# Mutating a nanobody against S-adenosylmethionine decarboxylase

The target is the S-adenosylmethionine decarboxylase proenzyme of an unclassified Parcubacteria organism, the precursor of a polyamine biosynthesis enzyme.

Target sequence: MHYGKHLLVEVITKNQKNLSNESFIKKVFEKIIKATKTKKVMPITSYKFPPRSTFQGKISGGLTAFSIISESHLSIHTWPENNYFAFDLFSCKNFNEQQIIKIIKDNFAINQIVYKTIERGMQVNFKNPEPIPERIKNA

Starting nanobody: QVQLQESGGGLVQPGGSLRLSCAASGSDSIFIMMGWYRQAPGKQRELVAAISRKGSTYYADSVKGRFTISRDNAKNTVYLQMNSLKPEDTAVYYCTAFDARTTQLYWGQGTQVTVSS

Backbone model:
């Protein structure tokens, strides 16, 4: 028995395009939420980090976005200066990982992509998240 | 080092009110979402209310109209005003906060709310 899945995705992009664009990132989140067959419970929340400026240009500061959907959540953090982002989807409902990865590939210029799915919830309800109890670790 | 400290729980009669508070420590943190979950004995934890940094809110259907979430961004503090309390609101209430800088969801230790005659 499991109570959900956690999809972890890391991407190296070919360029910085759209990695600091809040509106673009929110539209990608909407596509992903739709693909999970769930509804967001509130508007997607984001924060665009101020760029660090130099005499000849600026170092882009990146973006974090977060959304609570029905019985799950998703987040992204971008590092445009590294052509890189990390995306997390945690859902109590089953979802098609390949569909989520396709959405990411369709919306970003991918150089490299790595992803992993972890089945969660032997002892934890993901709608009410809590750290896995120490007794489960079998240290 | 983000730490969340809940306060304001206790014992109250049905129909009563309580106000929960949760202060988040972390001088460099940007909490773009703060909220409250609850867990009753033998039940699964549920999202009760959430509020974004910009003021957008969510309430579970079971508490709509009775509970009000608010936050003070300068103090990194979230509040839950709980009115018209019912025995089914009895639970441990957990504060949560999502920090945009670390991309981590942080949890408090919980505060007990008991609604009983």
């Amino acid at each position: 028995m499991h109570y959900g899945k956690h999809l972890l995705v890391e991407v190296i992009t070919k360029n910085q395009k759209n990695l600091s664009n809040e509106s673009f990132i929110k539209k990608v989140f909407e596509k992903i939420i739709k693909a999970t067959k769930t509804k967001k419970v509130m508007p997607i929340t984001s924060y665009k980090f101020p760029p660090r400026s130099t005499f000849q240009g600026k170092i882009s500061g990146g973006l974090t976005a977060f959304s609570i959907i029905s019985e799950s959540h998703l987040s992204i953090h971008t590092w445009p200066e590294n052509n890189y982002f990390a995306f997390d989807l945690f859902s109590c409902k089953n979802f098609n990982e390949q569909q989520i990865i396709k959405i990411i590939k369709d919306n970003f210029a991918i150089n490299q992509i790595v992803y992993k799915t972890i089945e969660r919830g032997m002892q934890v309800n993901f709608k009410n998240p809590e750290p896995i109890p120490e007794r489960i670790k079998n240290a | 080092q983000v730490q969340l400290q809940e306060s304001g729980g206790g014992l109250v009669q049905p129909g009563g009110s309580l106000r929960l508070s949760c202060a988040a420590s972390g001088s460099d943190s940007i909490f773009i979402m703060m909220g409250w979950y609850r867990q009753a004995p033998g039940k699964q934890r549920e999202l009760v209310a959430a509020i974004s940094r910009k003021g957008s809110t969510y309430y579970a259907d079971s508490v709509k109209g009775r509970f009000t979430i608010s936050r003070d961004n300068a103090k990194n503090t979230v509040y839950l005003q709980m009115n018209s309390l019912k025995p089914e609101d009895t639970a441990v209430y957990y504060c949560t906060a999502f920090d945009a800088r670390t991309t981590q969801l942080y949890w408090g230790q919980g505060t007990q709310v008991t609604v009983s005659s």

The site spans the target's strand residues Thr45, Ser46, Tyr47, Thr64, Phe66, Ile68, His73, Ser75 and His77, and loop residues Val41, Met42, Pro43, Phe49 and Glu71. Nanobody numbering is sequential.

All structures and binding outcomes here are predicted, not measured. Each candidate carries mutations in the working design, the best nanobody so far, and is compared with it.

## Ser52Thr, Tyr58Arg, Arg101Glu

With Ser52Thr, Tyr58Arg and Arg101Glu, predicted affinity falls sharply. In the starting nanobody, CDR2's Ser52 rests on target Thr45 and Tyr58 on target Val41 and Met42, while CDR3's Arg101 meets target Phe49. The candidate has no reliable pose, but a charged arginine seems a poor partner for nonpolar valine and methionine.

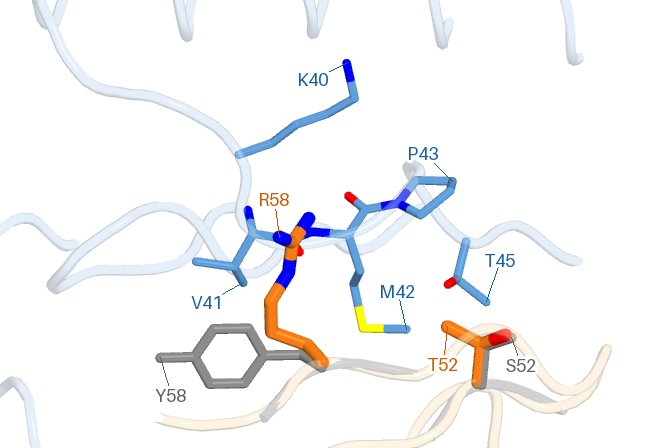
Tyr58Arg and Ser52Thr overlaid on the earlier pose near target Val41, Met42 and Thr45, with old side chains gray, new ones orange and target residues blue. Here and below, any dashes link polar atoms that lie close in one sampled model; the text goes by what most predictions agree on, which may be fewer bonds.

## Ile30Gln, Tyr58Gln, Phe98Asp

The model finds binding far less likely after Ile30Gln, Tyr58Gln and Phe98Asp, and cannot place the nanobody. CDR1's Ile30 lay against target Tyr47, and CDR3's Phe98 against target Thr64, Phe66 and Ser75. All three replacements are more polar, which plausibly costs hydrophobic packing.

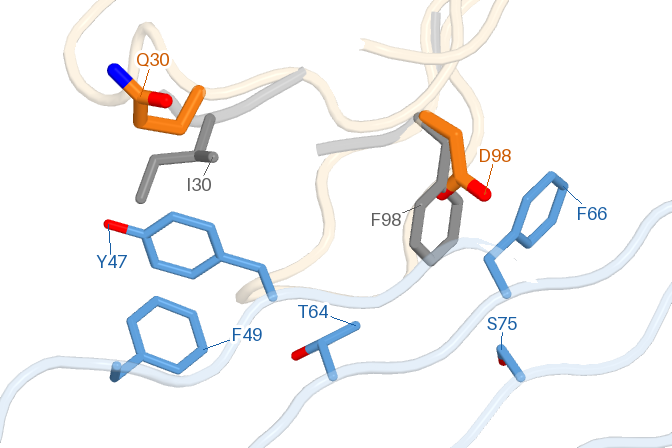
Phe98Asp and Ile30Gln overlaid on the earlier pose near target Tyr47 and Phe66.

## Ile32Arg, Ser56Leu, Thr103Ser

Ile32Arg, Ser56Leu and Thr103Ser bring a steep drop in predicted affinity, with no dependable pose. CDR1's Ile32 covered target Thr45, Ser46 and Tyr47, a stretch offering arginine no countercharge. CDR2's Ser56 only grazed target Met42 and Pro43, and CDR3's Thr103 loses a methyl group beside target His77.

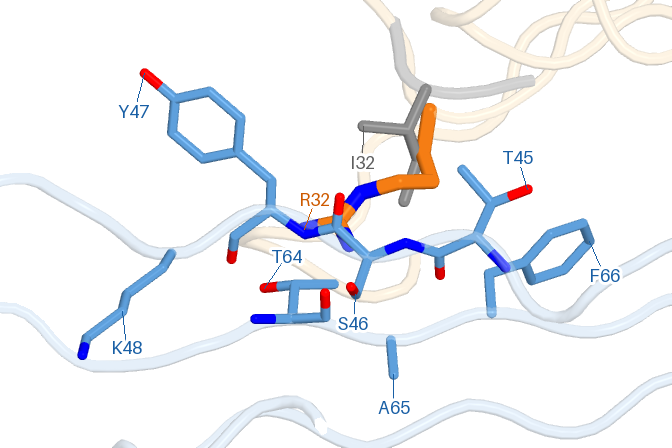
Ile32Arg overlaid on the earlier pose near target Thr45, Ser46 and Tyr47.

## Ile32Lys, Met33Tyr, Tyr58Ile

Combining Ile32Lys, Met33Tyr and Tyr58Ile makes binding much less likely, by the model, and leaves the pose uncertain. CDR1's Met33 sat among target Met42, Phe66 and Ile68. Tyrosine's hydroxyl may be awkward in that oily patch, though the charge at 32 or the missing ring at 58 could equally be responsible.

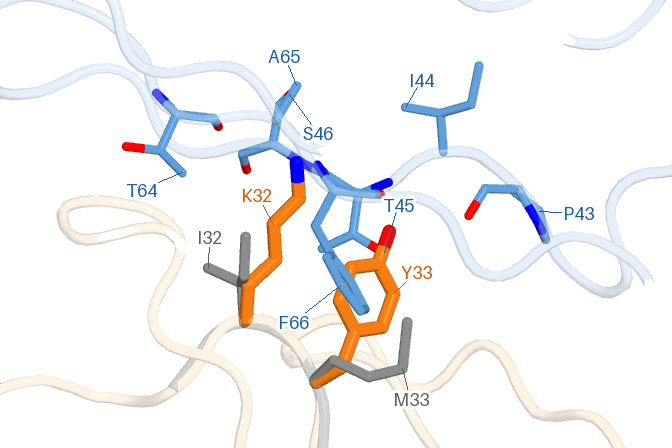
Met33Tyr and Ile32Lys overlaid on the earlier pose near target Thr45 and Phe66.

## Ser52Thr, Phe98Trp, Leu105Tyr

Predicted affinity plunges with Ser52Thr, Phe98Trp and Leu105Tyr, and no convincing pose emerges. CDR3's Leu105 had no stable contact to lose. Tryptophan keeps position 98 aromatic, but its larger ring system may fit poorly against target Phe66 and Ser75.

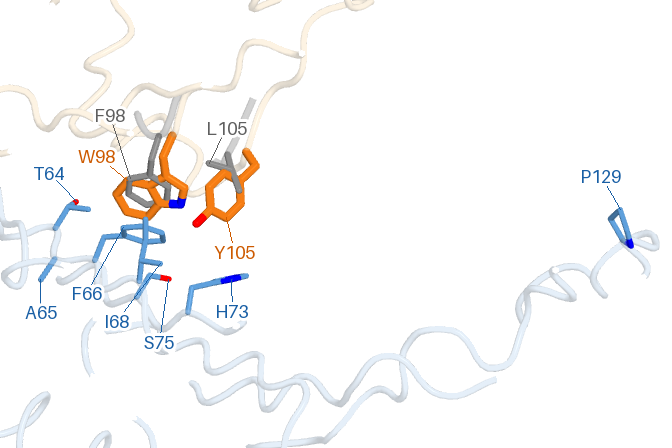
Phe98Trp and Leu105Tyr near target Phe66, His73 and Ser75.

## Ser52Val, Tyr58Phe, Ala100Thr

For Ser52Val, Tyr58Phe and Ala100Thr, modelled binding is far weaker and the placement unresolved. CDR3's Ala100 nestled against target Thr64, its backbone hydrogen-bonding to target Thr64 and His77. A branched side chain could disturb so close an approach.

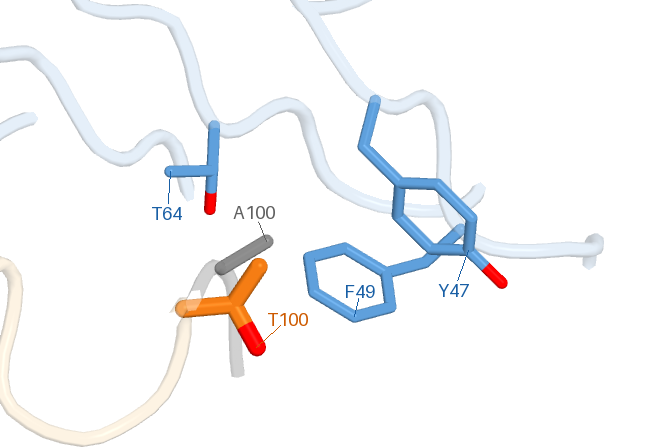
Ala100Thr near target Tyr47, Phe49 and Thr64.

## Ile51Arg, Tyr58Val, Ala100Gly

Ile51Arg, Tyr58Val and Ala100Gly lower predicted affinity greatly, leaving no trustworthy pose. CDR2's Ile51 only brushed target Met42. Valine offers less surface than Tyr58 did, while glycine removes Ala100's methyl group and may loosen the hydrogen-bonded backbone.

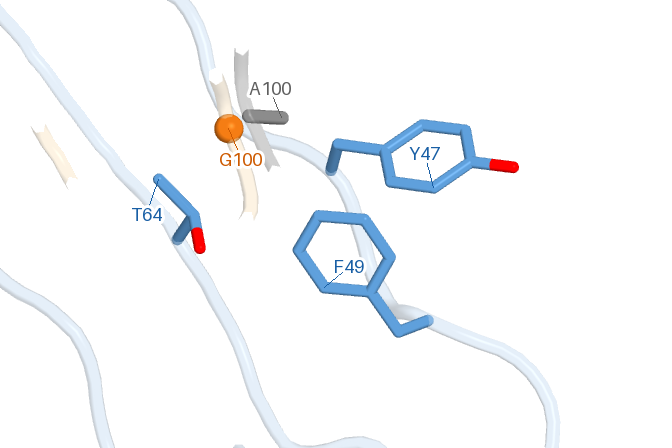
Ala100Gly near target Tyr47, Phe49 and Thr64.

## Met33Gln, Ile51Leu

With Met33Gln and Ile51Leu, predicted affinity rises, and this candidate becomes the working design. Gln33 keeps methionine's contacts with target Met42 and Phe66, gives up target Ile68 and gains a hydrogen bond to target Thr45. Leu51, like isoleucine, hardly reaches target Met42. The new bond is a plausible explanation, though neither mutation is tested alone.

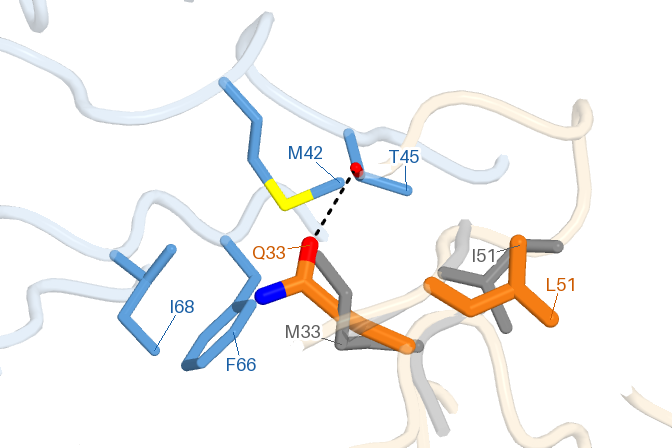
Met33Gln and Ile51Leu near target Met42, Thr45, Phe66 and Ile68.

## Ser52Leu, Ser56Asp

Adding Ser52Leu and Ser56Asp makes the nanobody far less likely to bind, by the model. In the working design, Ser52 skims target Met42 and Thr45, and Ser56 rests on target Pro43. The candidate has no credible pose, and those contacts do not explain the loss.

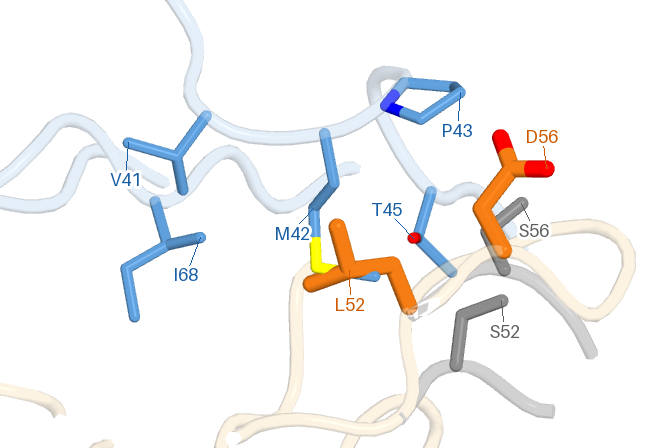
Ser52Leu and Ser56Asp overlaid on the earlier pose near target Met42, Pro43 and Thr45.

## Tyr58Trp, Phe98Ser, Leu105Phe

A large fall in predicted affinity follows Tyr58Trp, Phe98Ser and Leu105Phe, with no settled pose. Serine is probably too small to replace Phe98's ring against target Phe66. Larger side chains at 58, by target Val41, and at 105, which now grazes target Phe66 and His73, do not compensate.

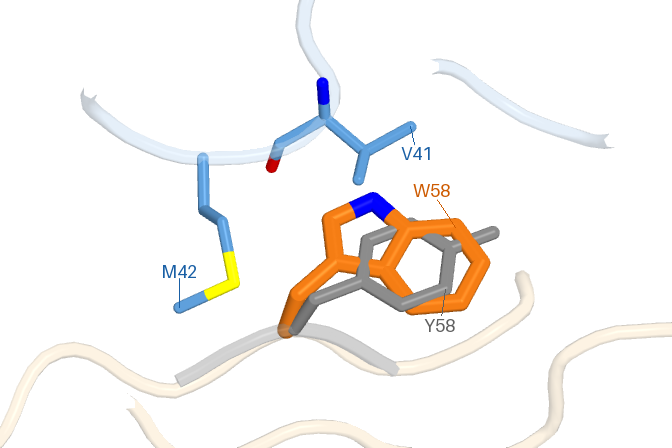
Tyr58Trp overlaid on the earlier pose near target Val41 and Met42.

## Gln33Phe, Thr57Lys, Thr103Pro

Gln33Phe, Thr57Lys and Thr103Pro leave predicted affinity far lower and the pose undefined. The working design's hydrogen bonds from Gln33 to target Thr45 and from Thr103 to target His77 cannot survive these replacements. Proline also constrains CDR3, and lysine adds charge where CDR2's Thr57 brushed target Met42. Their effects cannot be separated here.

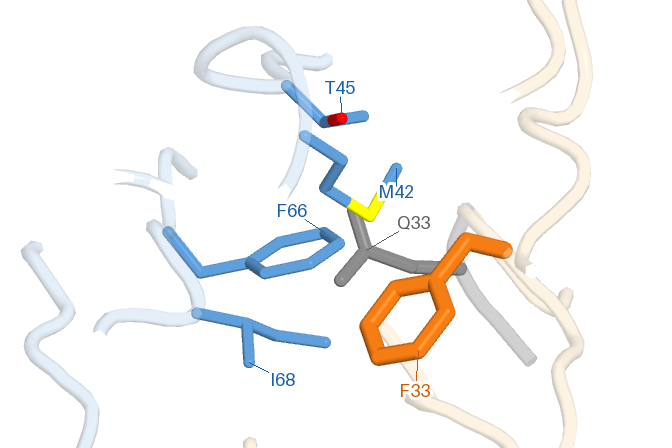
Gln33Phe near target Met42, Thr45, Phe66 and Ile68.

## Ser52Met, Arg101Glu, Thr103Pro

After Ser52Met, Arg101Glu and Thr103Pro, the model rates binding less likely. Arg101 lay against target Phe49 and close to the like charge of target Arg52, so glutamate might seem attractive. But the nanobody adopts a different pose: Glu101 has no lasting contact, Pro103 leaves target His77 for Val114, and Met52 grazes target Gln112.

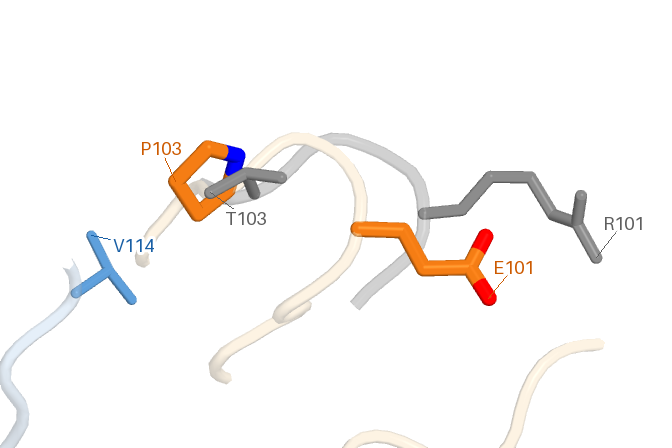
Thr103Pro and Arg101Glu near target Val114, with the earlier nanobody overlaid on the new pose.

## Ile30Ser, Ile32Val, Phe98Glu

Expected affinity drops steeply with Ile30Ser, Ile32Val and Phe98Glu, and no clear pose remains. Ile30 lay on target Tyr47 and Phe49, and Ile32 on target Thr45 and Tyr47. Shortening both probably thins this packing, while glutamate at 98 would be costly to bury against target Phe66.

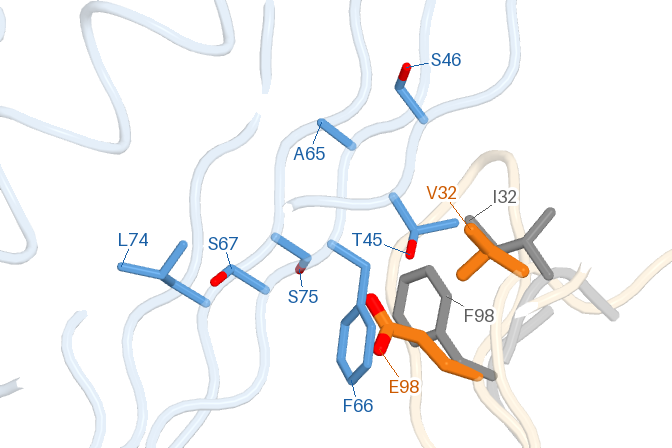
Phe98Glu and Ile32Val overlaid on the earlier pose near target Thr45, Phe66 and Ser75.

## Ala50Val, Tyr58Leu, Phe98Leu

Ala50Val, Tyr58Leu and Phe98Leu make binding much less likely, by the model, which finds no firm placement. CDR2's Ala50 scarcely met target Met42. The leucines are hydrophobic but lack flat rings, suggesting that shape matters at 58, 98 or both.

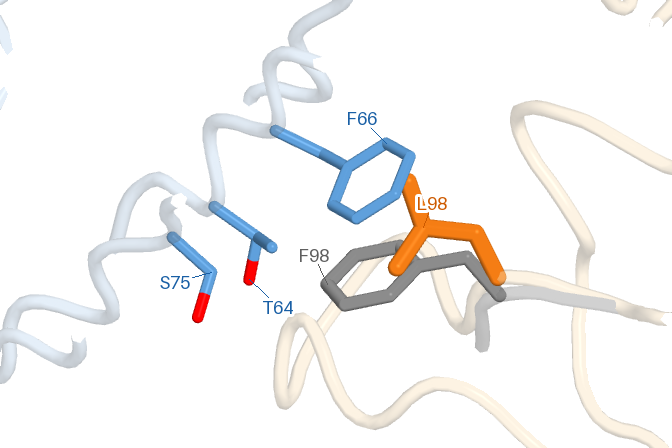
Phe98Leu overlaid on the earlier pose near target Thr64, Phe66 and Ser75.

## Leu51Phe, Arg101His, Leu105Tyr

Predicted affinity is far lower with Leu51Phe, Arg101His and Leu105Tyr, and the pose is unreliable. Two marginal contacts receive bulky rings, and Arg101 is shortened beside target Phe49. The earlier contacts point to no clear cause.

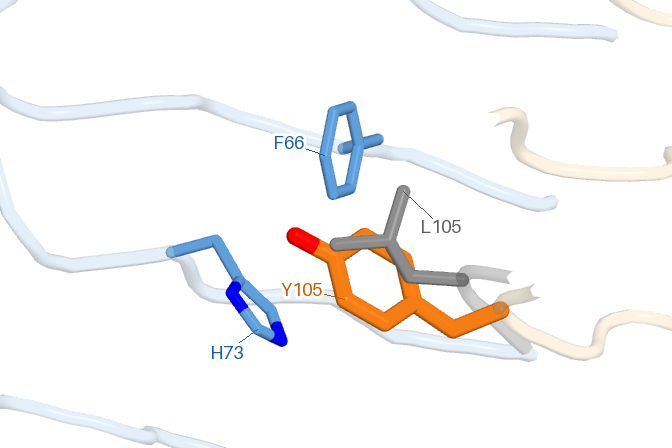
Leu105Tyr overlaid on the earlier pose near target Phe66 and His73.

## Gln33Phe, Ser52Leu, Ser56Asp

With Gln33Phe, Ser52Leu and Ser56Asp, predicted affinity rises sharply, making this the working design. Phe33 gives up the hydrogen bond to target Thr45 but lies against target Met42, Phe66 and Ile68. Leu52 covers target Met42, Pro43 and Thr45, where serine made only glancing contact, and Asp56 stays on target Pro43. Elsewhere, nanobody Ile32 loses target Tyr47, and framework Leu47 loses target Ile68.

The same CDR2 pair fared badly with Gln33, so in this background phenylalanine makes the difference. Yet Phe33 also fared badly alongside Lys57 and Pro103. Phe33 and Leu52 may work together as a continuous nonpolar surface around target Met42.

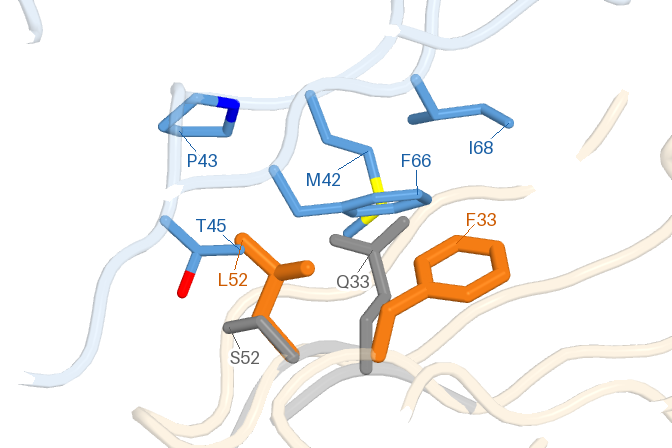
Gln33Phe and Ser52Leu near target Met42, Pro43, Thr45, Phe66 and Ile68.

## Phe33Thr, Phe98Arg, Thr103Glu

Phe33Thr, Phe98Arg and Thr103Glu cut predicted affinity heavily, and the model cannot settle on a pose. Both rings that met target Phe66 disappear, and charges arrive at 98 and beside target His77. Lost hydrophobic packing is a likely cause.

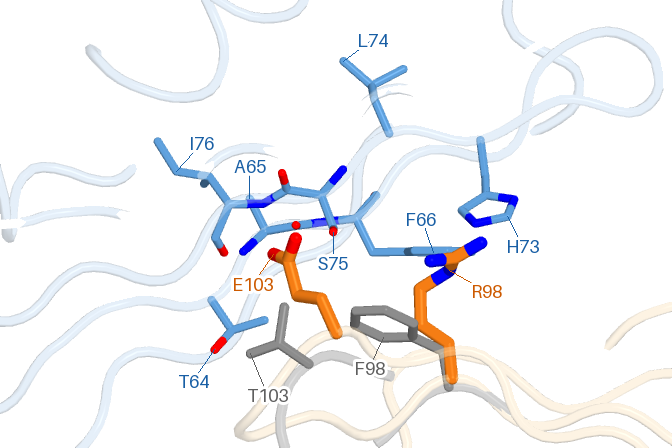
Thr103Glu and Phe98Arg overlaid on the earlier pose near target Phe66, His73 and Ser75.

## The resulting design

The best design carries Met33Phe, Ile51Leu, Ser52Leu and Ser56Asp relative to the start. Its predicted affinity is far higher, though the modelled interface is only moderately confident.

Final nanobody: QVQLQESGGGLVQPGGSLRLSCAASGSDSIFIFMGWYRQAPGKQRELVAALLRKGDTYYADSVKGRFTISRDNAKNTVYLQMNSLKPEDTAVYYCTAFDARTTQLYWGQGTQVTVSS

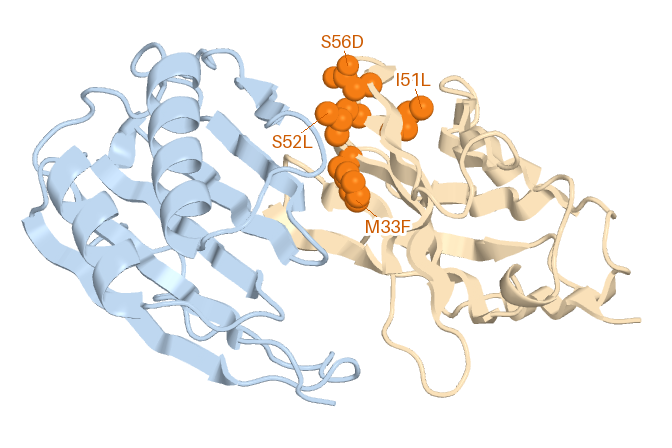
The whole final complex, with the target pale blue, the nanobody pale orange and side chains that differ from the start as orange spheres.

## What this target wants

The predictions favor nonpolar coverage of target Met42, Phe66 and Ile68 by nanobody Phe33, combined with Leu52 over target Met42, Pro43 and Thr45. Asp56 and Leu51 accompany these, with no demonstrated benefit of their own.

They also favor keeping the nanobody's rings: Tyr58 against target Val41 and Met42, and Phe98 against target Thr64, Phe66 and Ser75. Around them, hydrophobic Ile30 and Ile32 meet target Tyr47 and Thr45, respectively. Small Ala100 hydrogen-bonds through its backbone to target Thr64 and His77, and Thr103 rests on that histidine.

The predictions discourage charges at nanobody positions 32, 58 and 98, proline at 103, and even conservative replacements of Tyr58 or Phe98. These warnings are tentative, because every such mutation comes with others, and a mutation disfavored in one combination can be favored in another.